Substitutions in a minibinder against a CopC domain-containing protein

The starting design was a helical minibinder of 66 residues, modelled with its second and third helices against the strands and loops of a CopC domain-containing protein.

Target sequence: MGVKSFIAMAILAVAPQMVWAHAHFVASTPAPGAVVERTPDKLTLRVTEGLEPIYSKLVLLDAAGQTVSTGVSSLVPGDDKTLALPIDRQLAPGVYTARWQVLSKDGHKTQGSWSFTVRP

Starting binder sequence: SLSSEEIAEMVREAAEELKKQGKLKEALKTIEKIYPGLKPKDVELRELIFDLLMEFRDKVKEAENQ

Backbone model:
């Protein structure tokens, strides 16, 4: 338990407090808590760090928590910090939750969600 | 026809076999090739394969850090 044990202990004491490269929520469309009059043609999520597209996704849930059939999320061309999810169907009125799981190019996983409402 | 769960299990079994052969990175690459080719409407299958993709990516990173 020589030098390796000491190094591992020091790393553990520092590492939990230094999570600066994580992708954090910046903005979305629709905005969190927004009420939209009609089905948006897409959702967008902007985060603080560049993303690995194959390891990052944005999905839509209805009020019952069921995944809504949509297009497939992808990065906006030329912008590795913004995911877009095409909505290719009409959404019934109600509350929707966008759930996201992303991997930053620095290798850090984050996740989150936001909600919006489609008005009758 | 095969269910989303049956298809995902077939992919897992192929990846686990490669892992047993000491080819963990090849297992990950196999899943990385499959995932983008899935149909957008196959929502359940896409979710199952994404979970598998992330699982094997984590295994590769864990092995690299040892």
């Amino acid at each position: 338990m020589g030098v390796k044990s000491f190094i591992a202990m020091a790393i553990l004491a520092v590492a939990p407090q230094m999570v600066w490269a994580h992708a954090h929520f910046v903005a979305s469309t629709p905005a969190p808590g927004a009420v939209v009059e009609r089905t948006p043609d897409k959702l967008t999520l902007r985060v603080t760090e560049g993303l690995e597209p194959i390891y990052s996704k944005l999905v839509l849930l209805d009020a019952a928590g069921q995944t809504v059939s949509t297009g497939v999320s992808s990065l906006v061309p030329g912008d590795d910090k913004t995911l877009a999810l095409p909505i290719d169907r009409q959404l019934a009125p109600g509350v929707y939750t966008a759930r996201w799981q992303v991997l930053s190019k620095d290798g850090h996983k984050t996740q989150g969600s936001w909600s919006f409402t489609v008005r009758p | 026809s095969l269910s989303s769960e049956e298809i995902a299990e077939m992919v897992r079994e192929a990846a686990e076999e490669l892992k047993k052969q000491g080819k963990l990175k090849e297992a990950l690459k196999t899943i990385e090739k499959i995932y983008p080719g899935l149909k957008p409407k196959d929502v359940e299958l896409r979710e199952l394969i994404f979970d598998l993709l992330m699982e094997f990516r984590d295994k590769v990173k864990e092995a690299e850090n040892q």

All structures and binding effects described here were computed, and none was measured.

From binder helix 2, Glu32 and Pro36 met the target loop carrying Ile54 and Tyr55. The binder's Pro40, Val43, Arg46 and Glu47 lay along another target loop, from Thr67 to Val72. Farther along helix 3, Phe50, Leu53, Met54 and Arg57 gathered around target Tyr55, while Asp58 paired with target Lys109. Each round altered the binder's best design so far, called the template.

Round 1 tried Pro36Leu in helix 2, where the proline rested against target Ile54. The substitution was expected to help binding greatly, and it entered the template. Leucine touched the same isoleucine. Its larger hydrophobic side chain probably covered that residue better, and removing a proline may also have steadied the helix.

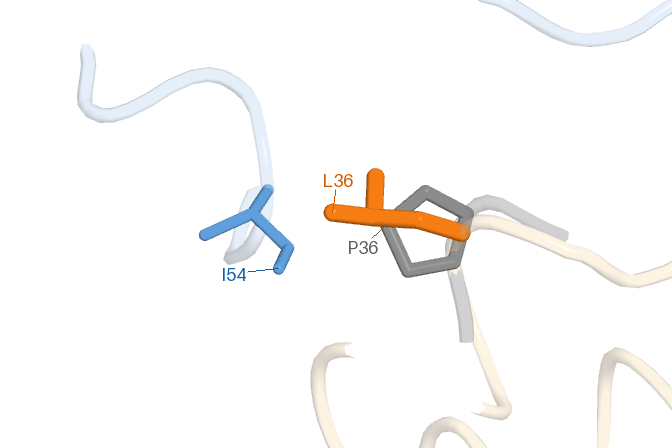
Pro36Leu beside target Ile54, with the old side chain in gray, the new one in orange and the target in blue. These views use one predicted model apiece and draw its polar contacts as dashes; a bond that most other predictions lack is treated as absent in the text.

Round 2 made Arg57Tyr in helix 3, replacing an arginine that lay against target Tyr55 and Leu103. This was expected to help and was carried forward. Tyrosine kept both partners. Binder Leu28 and Glu32 now also packed against target Tyr55, with Glu32 leaving target Ile54. A rigid ring plausibly suited this aromatic and aliphatic patch better than a flexible, charged chain.

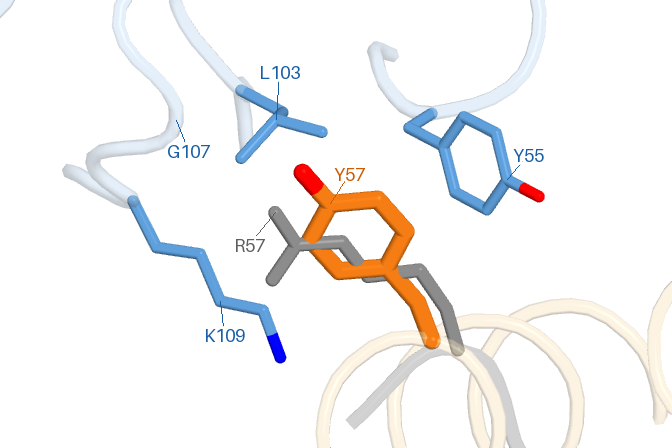
Arg57Tyr with target Tyr55, Leu103, Gly107 and Lys109.

In round 3, Tyr57Phe removed the hydroxyl from the ring touching target Tyr55 and Leu103. The change was expected to hurt, so tyrosine stayed. Phenylalanine reached the same residues, but the backbone of binder Met54 lost its hydrogen bond to target Lys109. The hydroxyl may have helped position this end of the helix.

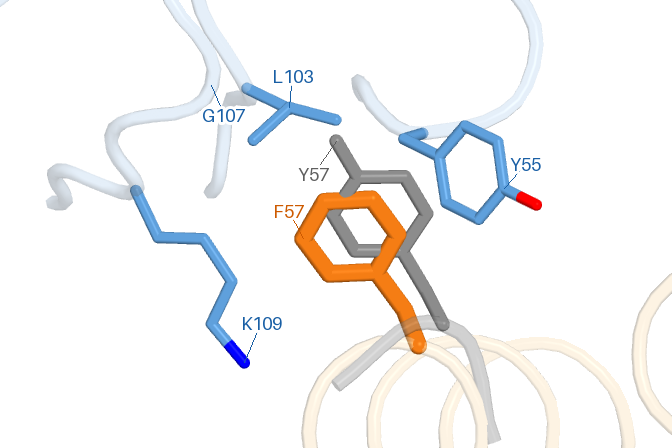
Tyr57Phe with target Tyr55, Leu103, Gly107 and Lys109.

Round 4 tested Leu28Tyr, at a helix 2 residue that leaned on target Tyr55. It was expected to hurt badly and was dropped. The variant could not be placed reliably on the target, leaving its contacts unknown. Possibly the bulkier ring did not fit where leucine had.

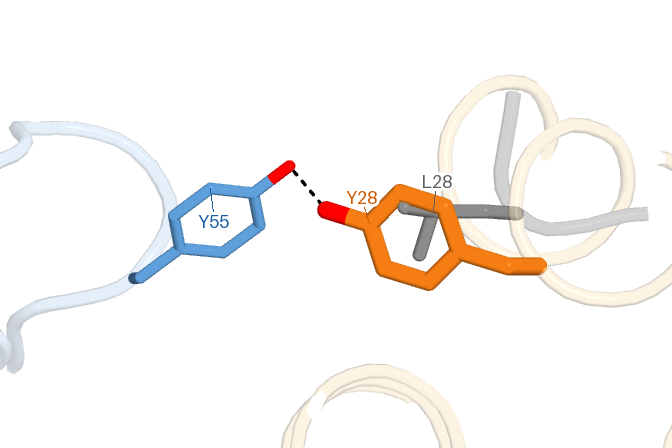
Leu28Tyr next to target Tyr55.

Round 5 introduced Tyr35Glu in helix 2, where the tyrosine only grazed target Ile54. Expected to hurt severely, it was set aside. Glutamate found no lasting partner on the target. Binder Glu32 regained contact with target Ile54, and binder Glu47 stopped packing against target Thr67. These shifts hardly explained so large an effect, though the ring may have supported the binder's own fold.

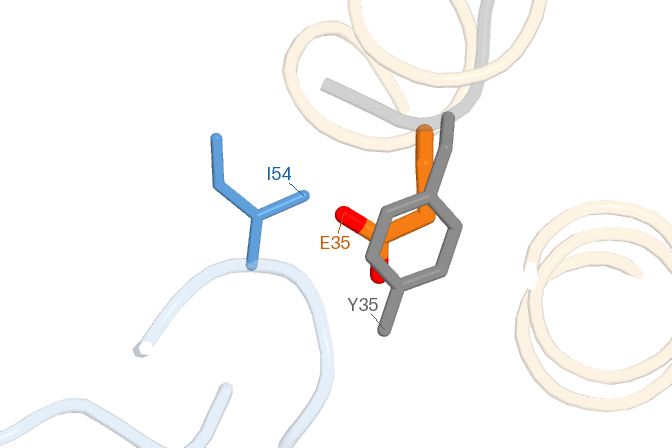
Tyr35Glu near target Ile54.

Round 6 moved to the start of helix 3 with Val43Gln, where valine sat against target Thr67 and Ser69. Predicted binding was about unchanged, and the template kept valine. Glutamine hydrogen-bonded to the backbone of target Val68 and Thr70, and binder Asp58 added packing against target Lys109. Two losses may have offset these gains: binder Glu47's packing against target Thr67, and the bond from binder Met54 to target Lys109.

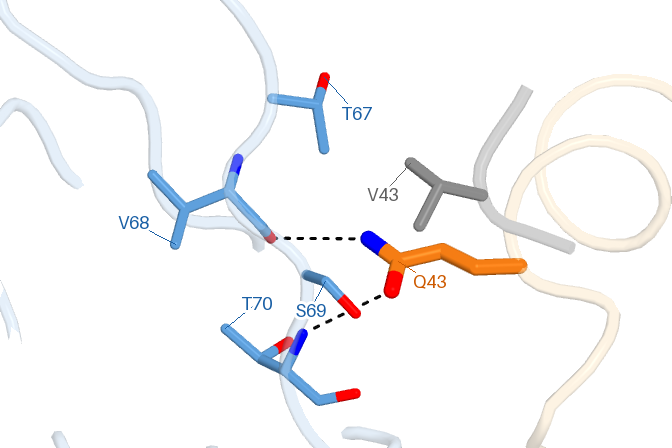
Val43Gln along target Thr67, Val68, Ser69 and Thr70.

Round 7 combined Glu32Ile and Pro40His. The glutamate had packed against target Tyr55 and hydrogen-bonded to it, while the proline, in the loop before helix 3, touched target Val72. Together they were expected to hurt greatly, and neither was kept. His40 still met the valine, but Ile32 contacted target Ile54 instead of Tyr55. Binder Leu28 lost target Tyr55, binder Leu53 lost target Ile54, and the Met54 backbone bond disappeared. A looser hold around the target tyrosine was a plausible cause, although the two substitutions were not separated.

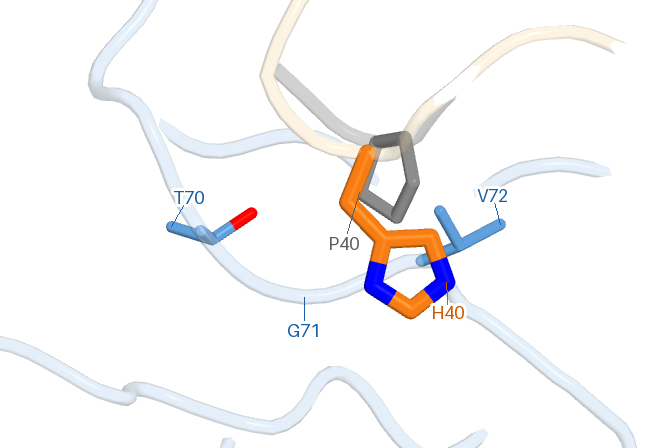
Pro40His with target Thr70, Gly71 and Val72.

Round 8 paired Glu32Leu with Phe50Gln. Both old residues touched target Tyr55, and the phenylalanine, midway along helix 3, also covered target Ser56, Lys57 and Gln101. The pair was expected to hurt badly, so the template stood. No dependable bound arrangement emerged. Losing a hydrogen bond and a broad aromatic surface at once may have undone the centre of the interface.

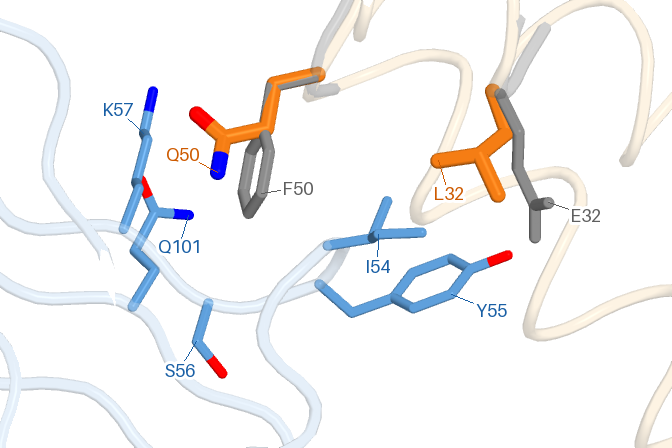
Phe50Gln and Glu32Leu, laid onto the template's pose, with target Ile54, Tyr55, Ser56, Lys57 and Gln101.

Round 9 made Val43His and Lys59Leu, both in helix 3. The valine touched target Thr67 and Ser69, whereas the lysine had no consistent target contact. This combination was expected to help, and both substitutions joined the template. His43 preserved the packing and added a hydrogen bond to target Ser69. Nearby, binder Lys41 gained a hydrogen bond to the backbone of target Thr70 and a salt bridge with target Asp88, while binder Glu47 let go of target Thr67. Leu59 had no lasting target contact either. The new polar bonds offered a likely explanation, but an effect of leucine on the helix could not be excluded.

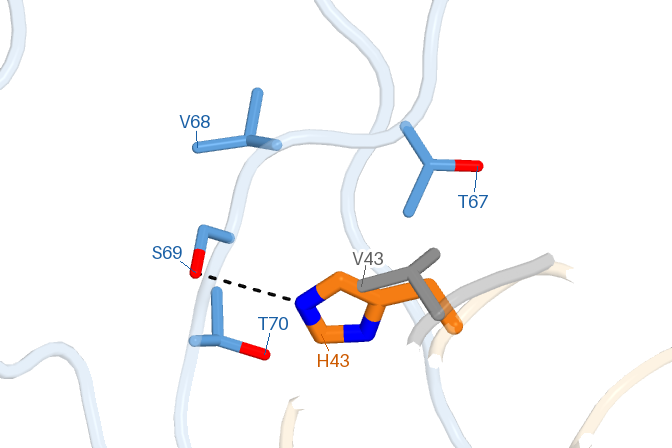
Val43His along target Thr67, Val68, Ser69 and Thr70.

In round 10, Asp58Glu lengthened the helix 3 side chain that formed a salt bridge with target Lys109. It was expected to hurt, and aspartate remained. Glutamate kept the bridge and packed against the lysine, but binder Met54 lost its backbone bond there and binder Leu28 left target Tyr55. The extra length may have nudged the binder out of position.

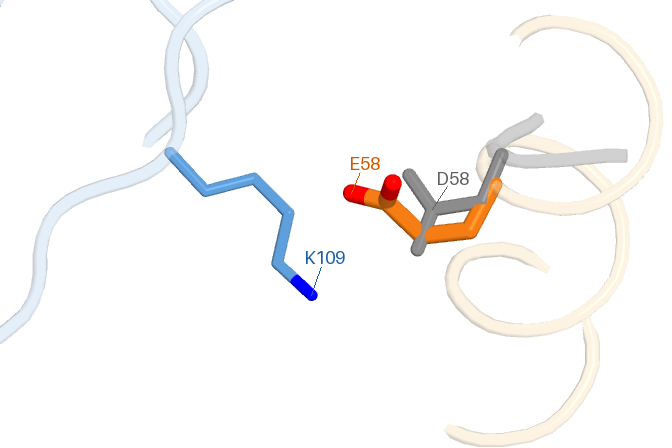
Asp58Glu opposite target Lys109.

Round 11 changed helix 2 with Glu32Val and Leu36Tyr, at residues that touched target Tyr55 and Ile54, respectively. The predictions had the pair hurting greatly, and it was discarded. Both new side chains met target Ile54, and Tyr36 hydrogen-bonded to the backbone of target Pro53 and Ile54. However, the bond from position 32 to target Tyr55 was gone, as were the bonds that binder Lys41 and His43 had gained in round 9. Those losses probably outweighed the additions, with neither substitution singled out.

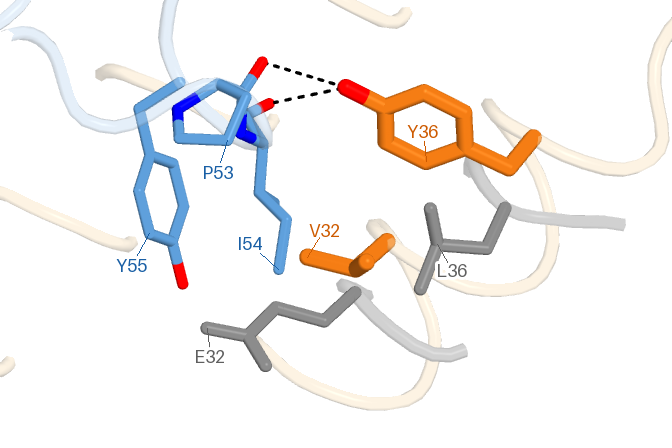
Leu36Tyr and Glu32Val with target Pro53, Ile54 and Tyr55.

Round 12 tried Phe50Gln with Leu53Phe. The phenylalanine spanned target Tyr55, Ser56, Lys57 and Gln101, and the leucine, a helical turn away, touched target Tyr55. These were expected to hurt severely and went no further. The binder's placement was too uncertain to assign contacts. A ring at 53 apparently could not replace the one at 50, and may itself have crowded the site.

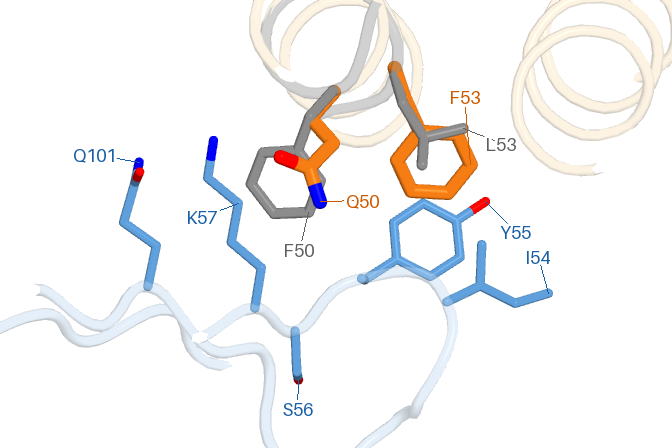
Phe50Gln and Leu53Phe, laid onto the template's pose, with target Ile54, Tyr55, Ser56, Lys57 and Gln101.

Round 13 brought His43Asp and Glu47Asp. The histidine lay against target Thr67 and Ser69, and the glutamate by now formed a salt bridge with target Arg99. As the pair was expected to hurt, the template was retained. Asp43 kept a hydrogen bond to target Ser69 without the packing, Asp47 switched to target Lys57, and binder Lys41 lost its bond to target Thr70. The smaller side chains perhaps covered this surface less well, though their separate effects were unknown.

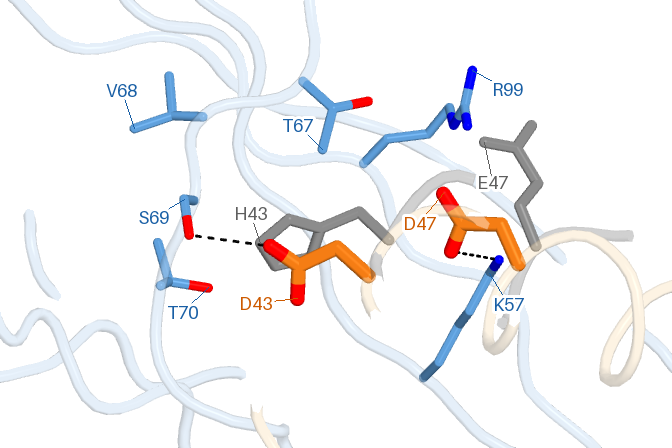
His43Asp and Glu47Asp with target Lys57, Thr67 through Thr70, and Arg99.

Round 14 joined Glu47Lys, at the partner of target Arg99, with Phe50Met, at the ring covering target Tyr55 and its neighbours. This was expected to hurt greatly and was not adopted. No trustworthy complex was obtained. Lysine could have been repelled by target Arg99 and Lys57, methionine lacked the flat aromatic face, and either might have been responsible.

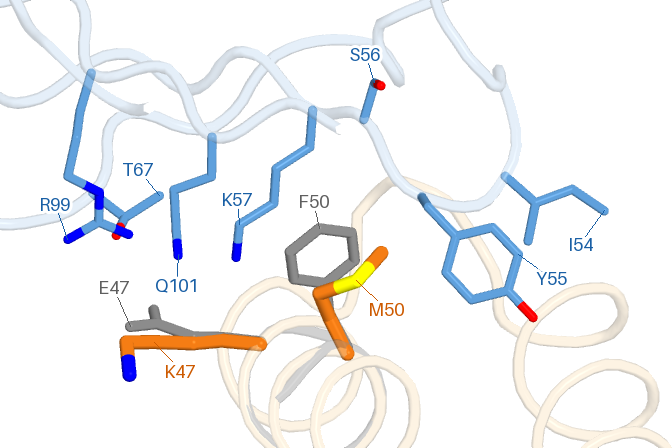
Phe50Met and Glu47Lys, laid onto the template's pose, with target residues including Tyr55, Lys57, Arg99 and Gln101.

Round 15 tested Glu47Gln, removing the charge that paired with target Arg99. It was expected neither to help nor to hurt appreciably, so glutamate stayed. Glutamine hydrogen-bonded to target Lys57, Arg99 and Gln101, while binder His43 gained packing and a backbone hydrogen bond at target Thr70. These contacts seemed to compensate for the salt bridge.

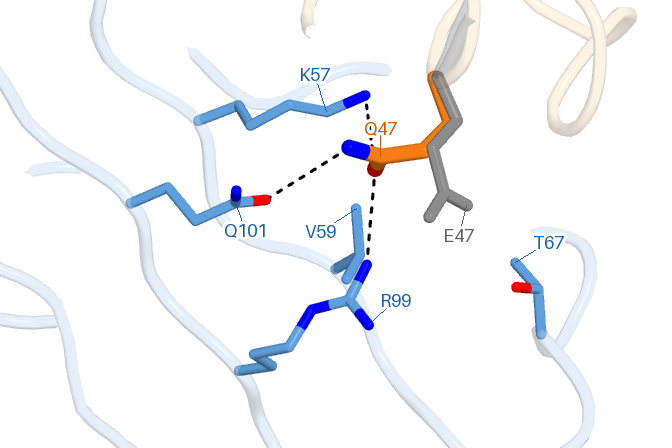
Glu47Gln with target Lys57, Val59, Thr67, Arg99 and Gln101.

Round 16 combined Glu47Gln with Asp58Trp, replacing the acids that bridged to target Arg99 and Lys109. The pair was expected to hurt badly and was left out. Gln47 bonded to target Lys57 and Gln101, and Trp58 lay against target Lys109 with no salt bridge. Binder His43 traded its bond to target Ser69 for one to the Thr70 backbone, binder Leu28 left target Tyr55, and the Met54 backbone bond was lost. Since Glu47Gln alone had made little difference, the bulky, uncharged tryptophan was the likelier cause.

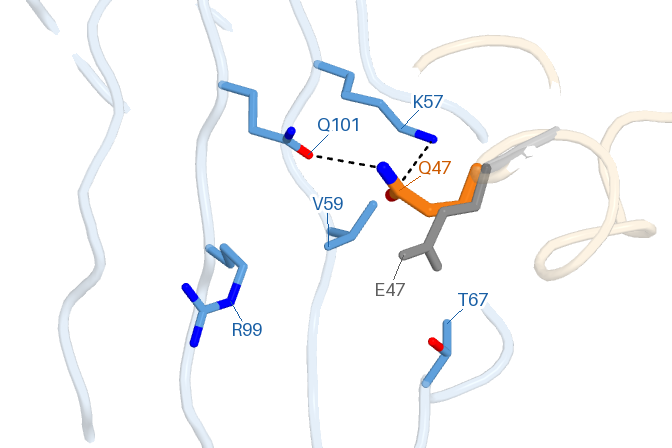
Glu47Gln in the round 16 variant, with target Lys57, Val59, Thr67, Arg99 and Gln101.

The best design overall was the template from round 9, carrying Pro36Leu, Val43His, Arg57Tyr and Lys59Leu. Together these were expected to help binding greatly relative to the start, and the interface was modelled with confidence.

Final binder sequence: SLSSEEIAEMVREAAEELKKQGKLKEALKTIEKIYLGLKPKDHELRELIFDLLMEFYDLVKEAENQ

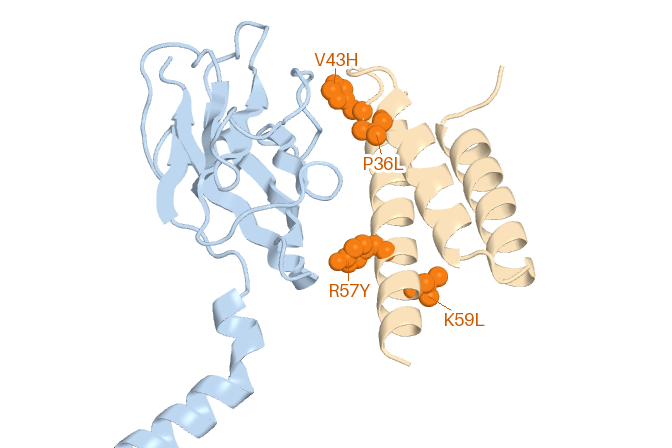
The final complex, with the target in pale blue, the binder in pale orange and the side chains that differ from the start as orange spheres.

The predictions favored a binder that enclosed target Ile54 and Tyr55 in mostly hydrophobic side chains: Tyr35 and Leu36 on the isoleucine, and Leu28, Phe50, Leu53, Met54 and Tyr57 around the tyrosine, with Glu32 supplying a hydrogen bond. Leucine was much preferred to proline at binder position 36, and tyrosine did better than arginine or phenylalanine at 57.

Around that core, they favored polar side chains of suitable reach. Binder His43, which arrived together with Leu59, joined Lys41 on the target loop around Ser69. Position 47 accepted glutamate or glutamine facing target Arg99, and a short acid at 58 best matched target Lys109.

The predictions argued against tyrosine at binder position 28, glutamate at 35, and glutamate or probably tryptophan at 58. Every variant that replaced Glu32 or Phe50 also fared far worse, although each carried a second substitution. Extra hydrogen bonds alone did not ensure better predicted binding when established contacts were lost.